Designing a minibinder against a PaaI family thioesterase

The starting design is a 73-residue minibinder that lies along the exposed strands of a bacterial PaaI family thioesterase. Its own strands pair with the target's through backbone hydrogen bonds, while its second helix rests on the side chains between those strand edges.

Target sequence: MPADAAVLTVEYKVNFLSPAQGDRIVARARVTKHGRTVTVSTCHVFAVADRQERIIATMLSTLMTVRDREGLRG

Starting binder: SSEFRKKLRERAEVKPLSDDRVEVTVKLPEGFKLPPGKSIYVPDPTLEPGAKSKLEILEAAVFKLLPFLLSIN

Predicted structure:
Amino acid sequence: MPADAAVLTVEYKVNFLSPAQGDRIVARARVTKHGRTVTVSTCHVFAVADRQERIIATMLSTLMTVRDREGLRG
Amino acid sequence: SSEFRKKLRERAEVKPLSDDRVEVTVKLPEGFKLPPGKSIYVPDPTLEPGAKSKLEILEAAVFKLLPFLLSIN
């Protein structure tokens, strides 16, 4: 476990796709790529009513793993 | 908003589906509405010390998103 690593959330973008009606939302997220430095993930969000799921939002997020090095302190 | 995030985690059911997939379910508040056809872009240079597992990354991402969805009305 690299104790001298940190995770920087770089950015995320959310698209709201349609109006939601229902009893609950279900967010399903997955890693698209978990690289040495960059991790990209997606999330699809659904509204659920009466066993039907409708997509209502998506998110794409980018994270960066930053490792402690002499240069980080300058 | 961090208090809202804590309450949201207490109401949420988090189900890891694999080592790189998670499903989170939250009951919708009464009168909840989403604005259609909108997008937001959030530059978020938040630095969190320590290594994170893939599942921890996913859970954090979902719980950053959910307050946006639940607070829009």

All structures and binding effects here come from calculation, not experiment. Every mutation is in the binder, and each variant is compared with the baseline, the best design so far.

1. What does T46H do? Binder T46 sits in a strand and makes a backbone hydrogen bond with target T9. The mutation is predicted to be neutral. Histidine keeps that bond, probably because it depends on the main chain and asks little of the side chain.

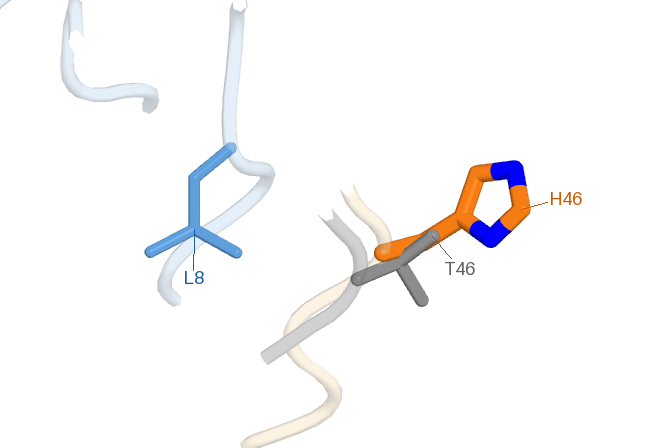
T46H beside target L8, with the old side chain in gray, the new one in orange and the target in blue. The close-ups each come from a single predicted structure, whose polar contacts are dashed; some don't hold up in repeat predictions, and the text doesn't count them.

2. How does L58E fare? L58, on the binder's second helix, packs against target A29, R30 and V31. Predicted affinity falls. Glutamate touches the same residues and hydrogen-bonds to the V31 backbone, but binder D20 loses its hold on V31. Placing a charge against this largely nonpolar patch likely costs more than the new bond repays.

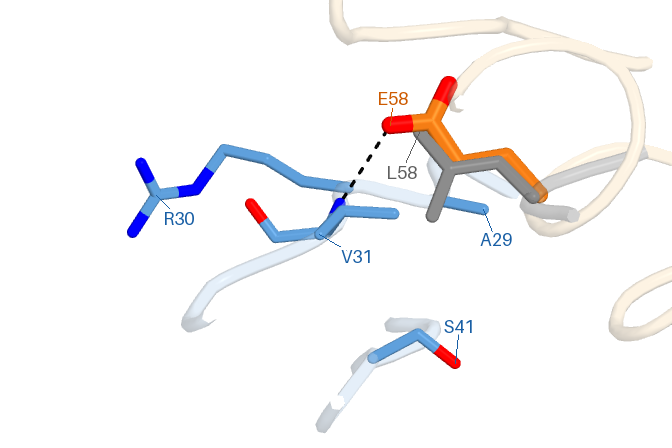
L58E with target A29, R30, V31 and S41.

3. What about T25F with G50I? Binder strand residue T25 rests on target R24, and loop residue G50 makes a backbone bond with target A5. The pair is disfavored by the calculation. Phenylalanine shifts to target V26, while isoleucine touches target A6 and gives up the A5 bond. Binder E23, L47 and K52 also lose some packing, and either mutation could be responsible.

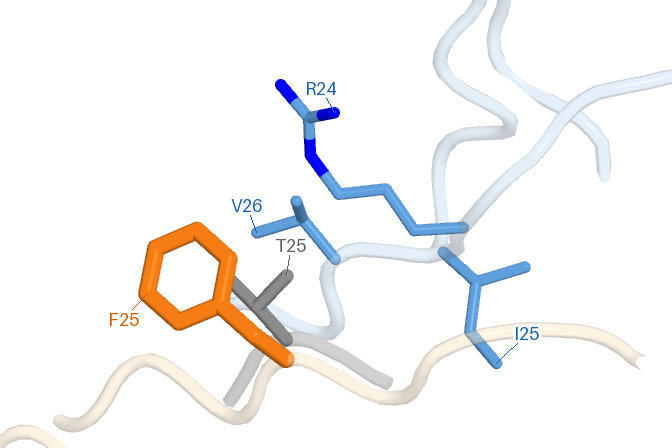
T25F with target R24, I25 and V26.

4. What happens with E23F? Binder E23, on a strand, packs against target V26 and R28 and forms a salt bridge with the arginine. This variant comes out far behind in the prediction. The ring still touches R28, but the salt bridge and V26 contact are gone, suggesting that this site needs a flexible, polar partner.

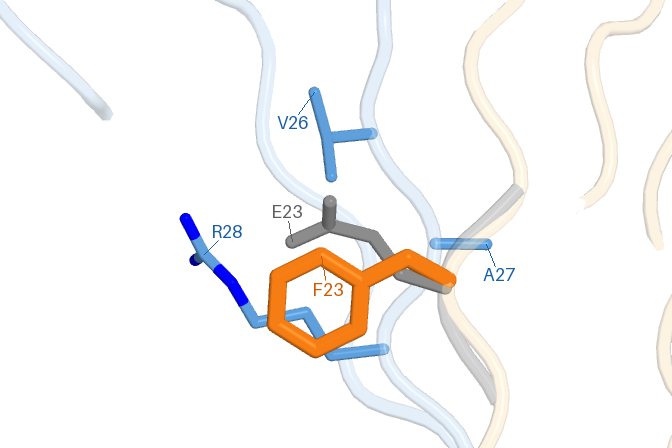
E23F with target V26, A27 and R28.

5. Do D20A and P35A change anything? Both lie in binder loops: D20 packs on target V31 and bonds to its backbone, while P35 only grazes target F16. Predicted affinity holds steady. A20 retains the V31 contacts and A35 brushes target P19, so neither original side chain seems essential.

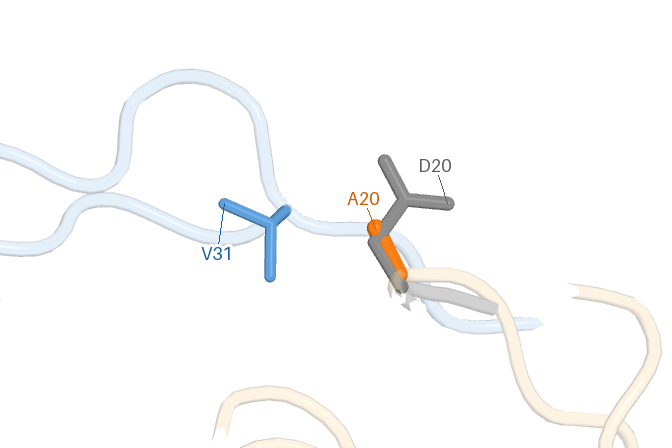
D20A with target V31.

6. Where does L28K lead? Binder loop residue L28 lies along target G22, D23, R24 and I25, with a backbone bond to D23. The mutation is expected to enhance affinity and joins the baseline. Lysine keeps those contacts, reaches target A20 and hydrogen-bonds to the G22 backbone. Its long stem can probably pack much as leucine does, while its amine suits the exposed backbone of the target loop.

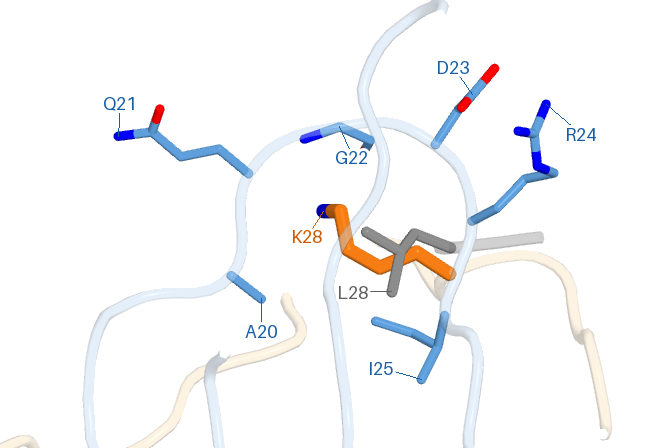
L28K with target A20, Q21, G22, D23, R24 and I25.

7. How do P36F and K52E perform together? In the binder's loops, P36 now just skims target F16, and K52 packs on target V7. The combination is predicted to be neutral. Phenylalanine settles on target S18 and P19, and glutamate moves to target A5. Binder D44 loses packing on target T9 and Y12, so gains and losses may cancel.

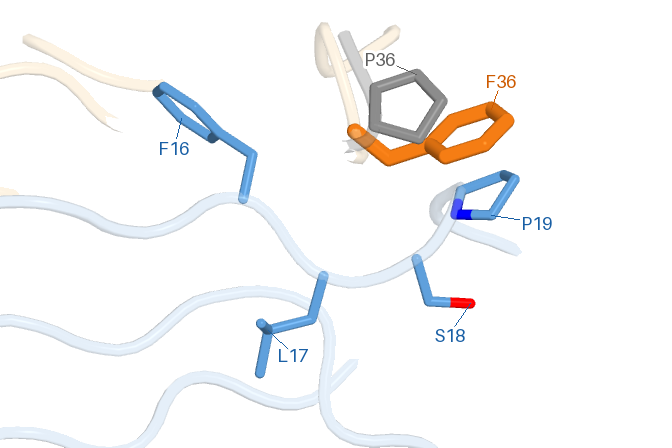
P36F with target F16, L17, S18 and P19.

8. What is the effect of T46I? The threonine's link to the target is again its backbone bond with T9. The calculation shows no clear preference. Isoleucine preserves the bond, as histidine did, which supports the idea that the main chain does the work here.

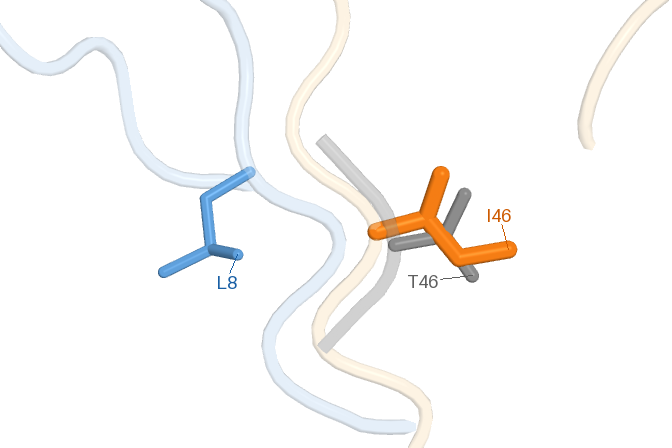
T46I beside target L8.

9. How does V24I compare? Binder V24 pairs with target A27, backbone to backbone. Predicted affinity is essentially unchanged. Isoleucine, another branched residue well suited to strands, maintains the pairing, and its extra carbon finds no new target contact.

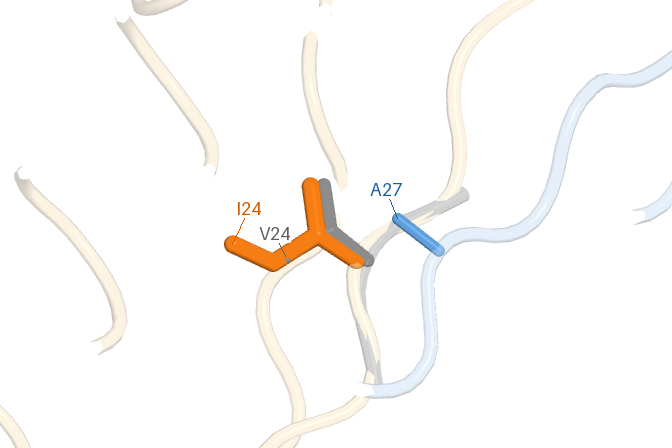
V24I with target A27.

10. What comes of E23Q with D44L? Binder E23 contacts target V26 and salt-bridges to R28; loop residue D44 packs on target T9 and Y12 and bonds to the V10 backbone. The variant comes out level in the prediction. Glutamine keeps its packing and hydrogen-bonds to R28, while leucine only grazes T9. Unless the mutations offset each other, a neutral polar group can apparently replace the charge at position 23.

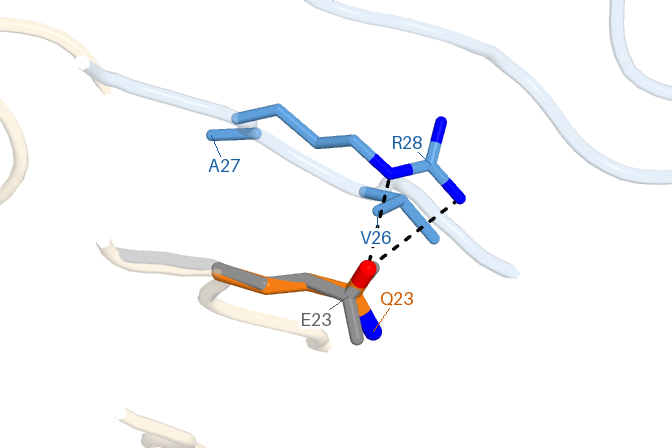
E23Q with target V26, A27 and R28.

11. And P36V with A60V? Binder P36 lightly touches target F16, and A60, on the second helix, has no consistent target contact. The pair is favored by the calculation, and both mutations enter the baseline. V36 packs on target S18 and P19, and V60 reaches target L63. Added nonpolar contact is a plausible reason, but neither valine is tested alone, and F36 reached the same residues in a variant with no predicted gain.

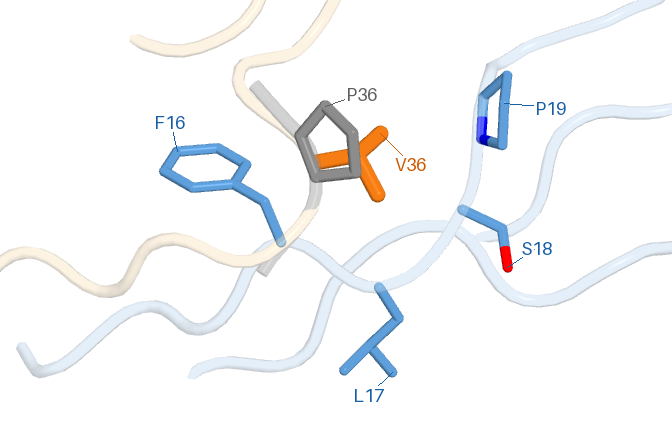
P36V with target F16, L17, S18 and P19.

12. What follows from L34F and L65Q? Binder loop residue L34 packs on target F16 and I56, and helix residue L65 on target V14, C43 and M59. Together the mutations are predicted to be deleterious. Phenylalanine keeps the same partners. Glutamine stays on M59 but leaves V14 and C43, touching target Y12 and hydrogen-bonding to target S61. A polar group in this hydrophobic patch is the likelier cause, though the ring may contribute.

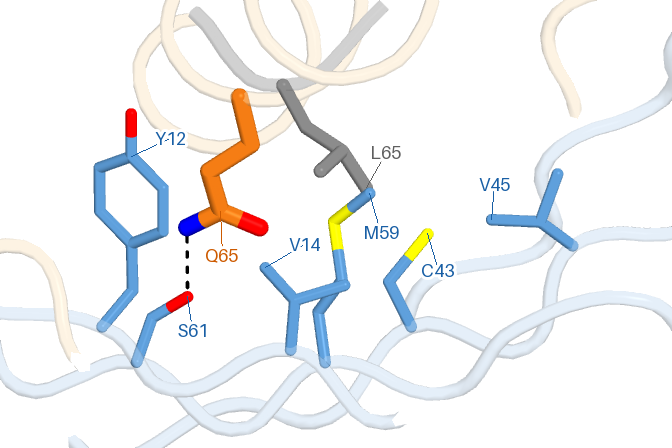
L65Q with target Y12, V14, C43, V45, M59 and S61.

13. Does S39T make a difference? Binder strand residue S39 rests against target N15. Predicted affinity stays about where it was. Threonine hydrogen-bonds to N15 and packs on target K13, but these polar partners may be just as well served by water.

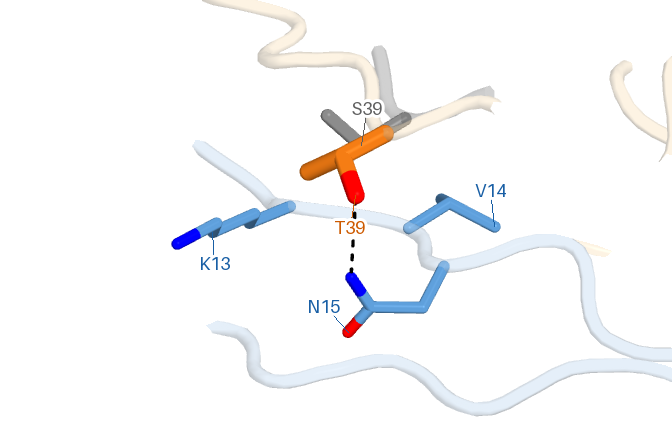
S39T with target K13, V14 and N15.

14. How does the design respond to L47N? Binder L47, in a strand, packs on target A6 and L8. The mutation is neutral in the prediction. Asparagine retains only L8, and binder V60 slips off target L63. The contacts do not explain why these losses carry no clear cost.

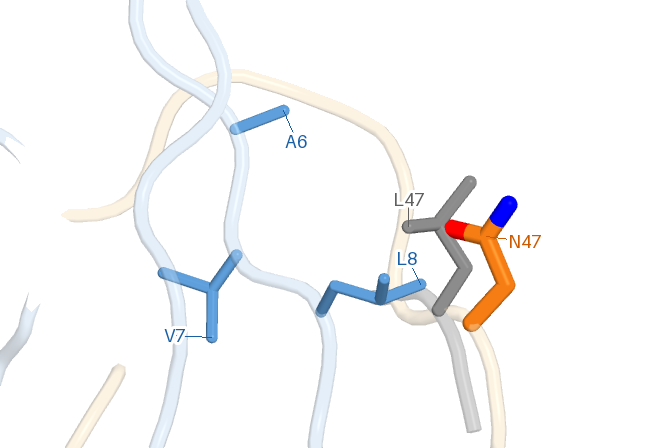
L47N with target A6, V7 and L8.

15. What do P43L and L58D do? Binder strand residue P43 grazes target V10 and E11, while L58 covers target A29, R30 and V31. The pair is expected to reduce affinity. L43 remains a glancing contact; D58 keeps its neighbors and hydrogen-bonds to target S41 and the V31 backbone. Given L58E, the acid is the natural suspect, although P43L is never tested separately.

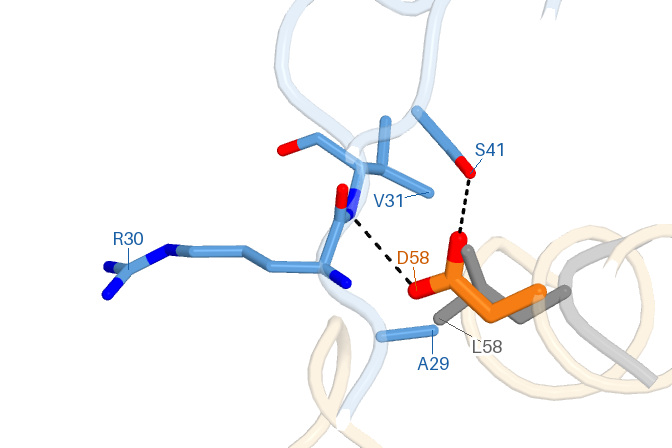
L58D with target A29, R30, V31 and S41.

16. What about I40V? Binder strand residue I40 packs on target V14 and F16 and bonds to the V14 backbone. The calculation rates the variant about equal to the baseline. Valine gives up packing on V14 but keeps the backbone bond and F16 contact, which appear sufficient.

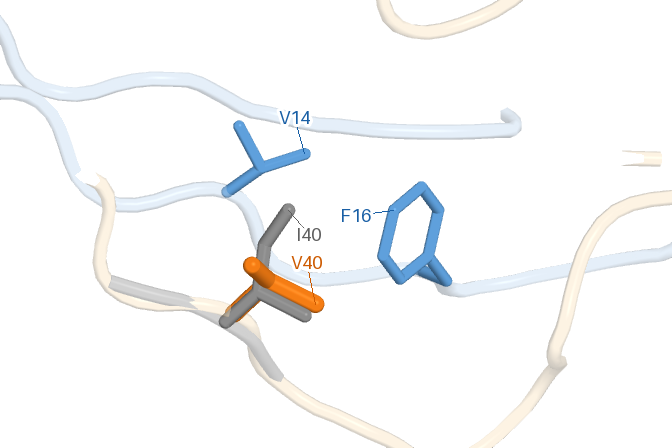
I40V with target V14 and F16.

17. How do E23W and V62Y fare? Binder E23 engages target V26 and R28, and helix residue V62 lightly touches target A27, A29 and C43. Predicted affinity falls sharply, and the calculation finds no reliable placement for the binder, so new contacts cannot be assigned. The result echoes E23F, but tyrosine might also crowd the space between helix and target.

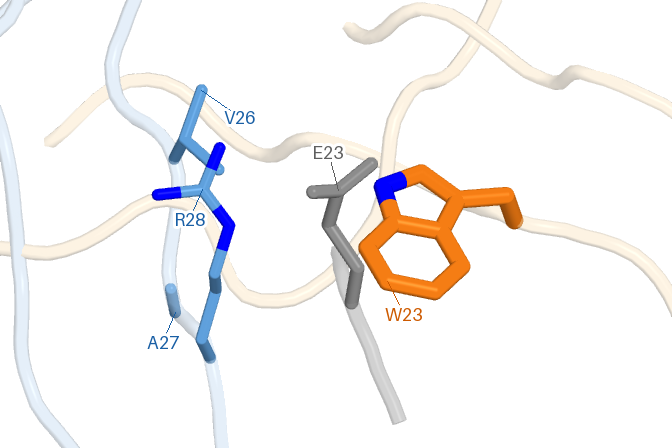
E23W, laid onto the earlier design's pose, with target V26, A27 and R28.

18. What does P45G do? Binder P45, at the start of a strand, makes only faint contact with target L8 and T9. The mutation is predicted to be beneficial and is kept. Glycine forms a backbone hydrogen bond with T9, and binder D44 regains its packing on target Y12. Unlike proline, glycine has a backbone NH and considerable flexibility, either of which could improve the strand pairing.

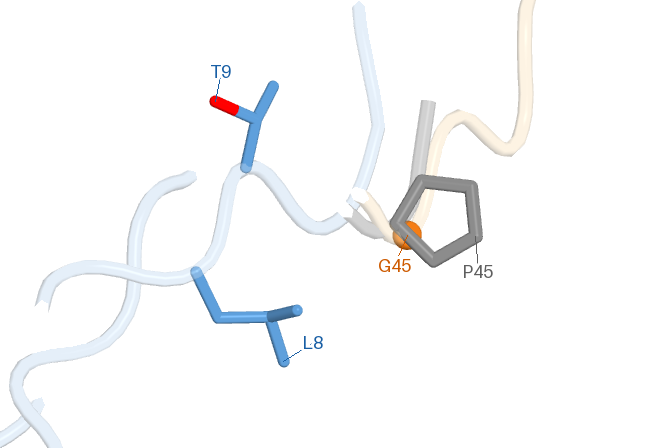
P45G with target L8 and T9.

The best design overall carries L28K, P36V, A60V and P45G. It comes out far ahead of the start in the prediction, with a confidently modelled interface.

Final binder: SSEFRKKLRERAEVKPLSDDRVEVTVKKPEGFKLPVGKSIYVPDGTLEPGAKSKLEILEVAVFKLLPFLLSIN

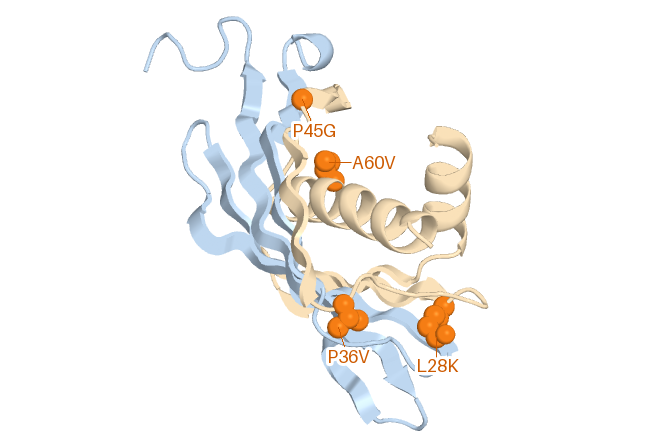
The final complex, with the target in pale blue, the binder in pale orange and the side chains that differ from the start as orange spheres.

The predictions favor a binder that pairs with both of this target's strand edges: binder positions 20 to 28 run along target D23 to V31, and positions 37 to 50 along target A5 to F16. Where the backbone makes the contact, as at binder 24 and 46, the side chains tried matter little, while glycine is preferred to proline at 45.

Among binder side chains, the calculation favors lysine at 28 beside the target's G22 loop, and glutamate, or probably glutamine, at 23 opposite target R28. It supports nonpolar packing at the center, with leucine at 58 on target A29 to V31, leucine at 65 on target V14, C43 and M59, and isoleucine or valine at 40 on target F16. Valines at 36 and 60 are favored as a pair. The changes to avoid are aromatic rings at 23 and acids at 58 and, less certainly, glutamine at 65, tyrosine at 62 and the T25F and G50I combination.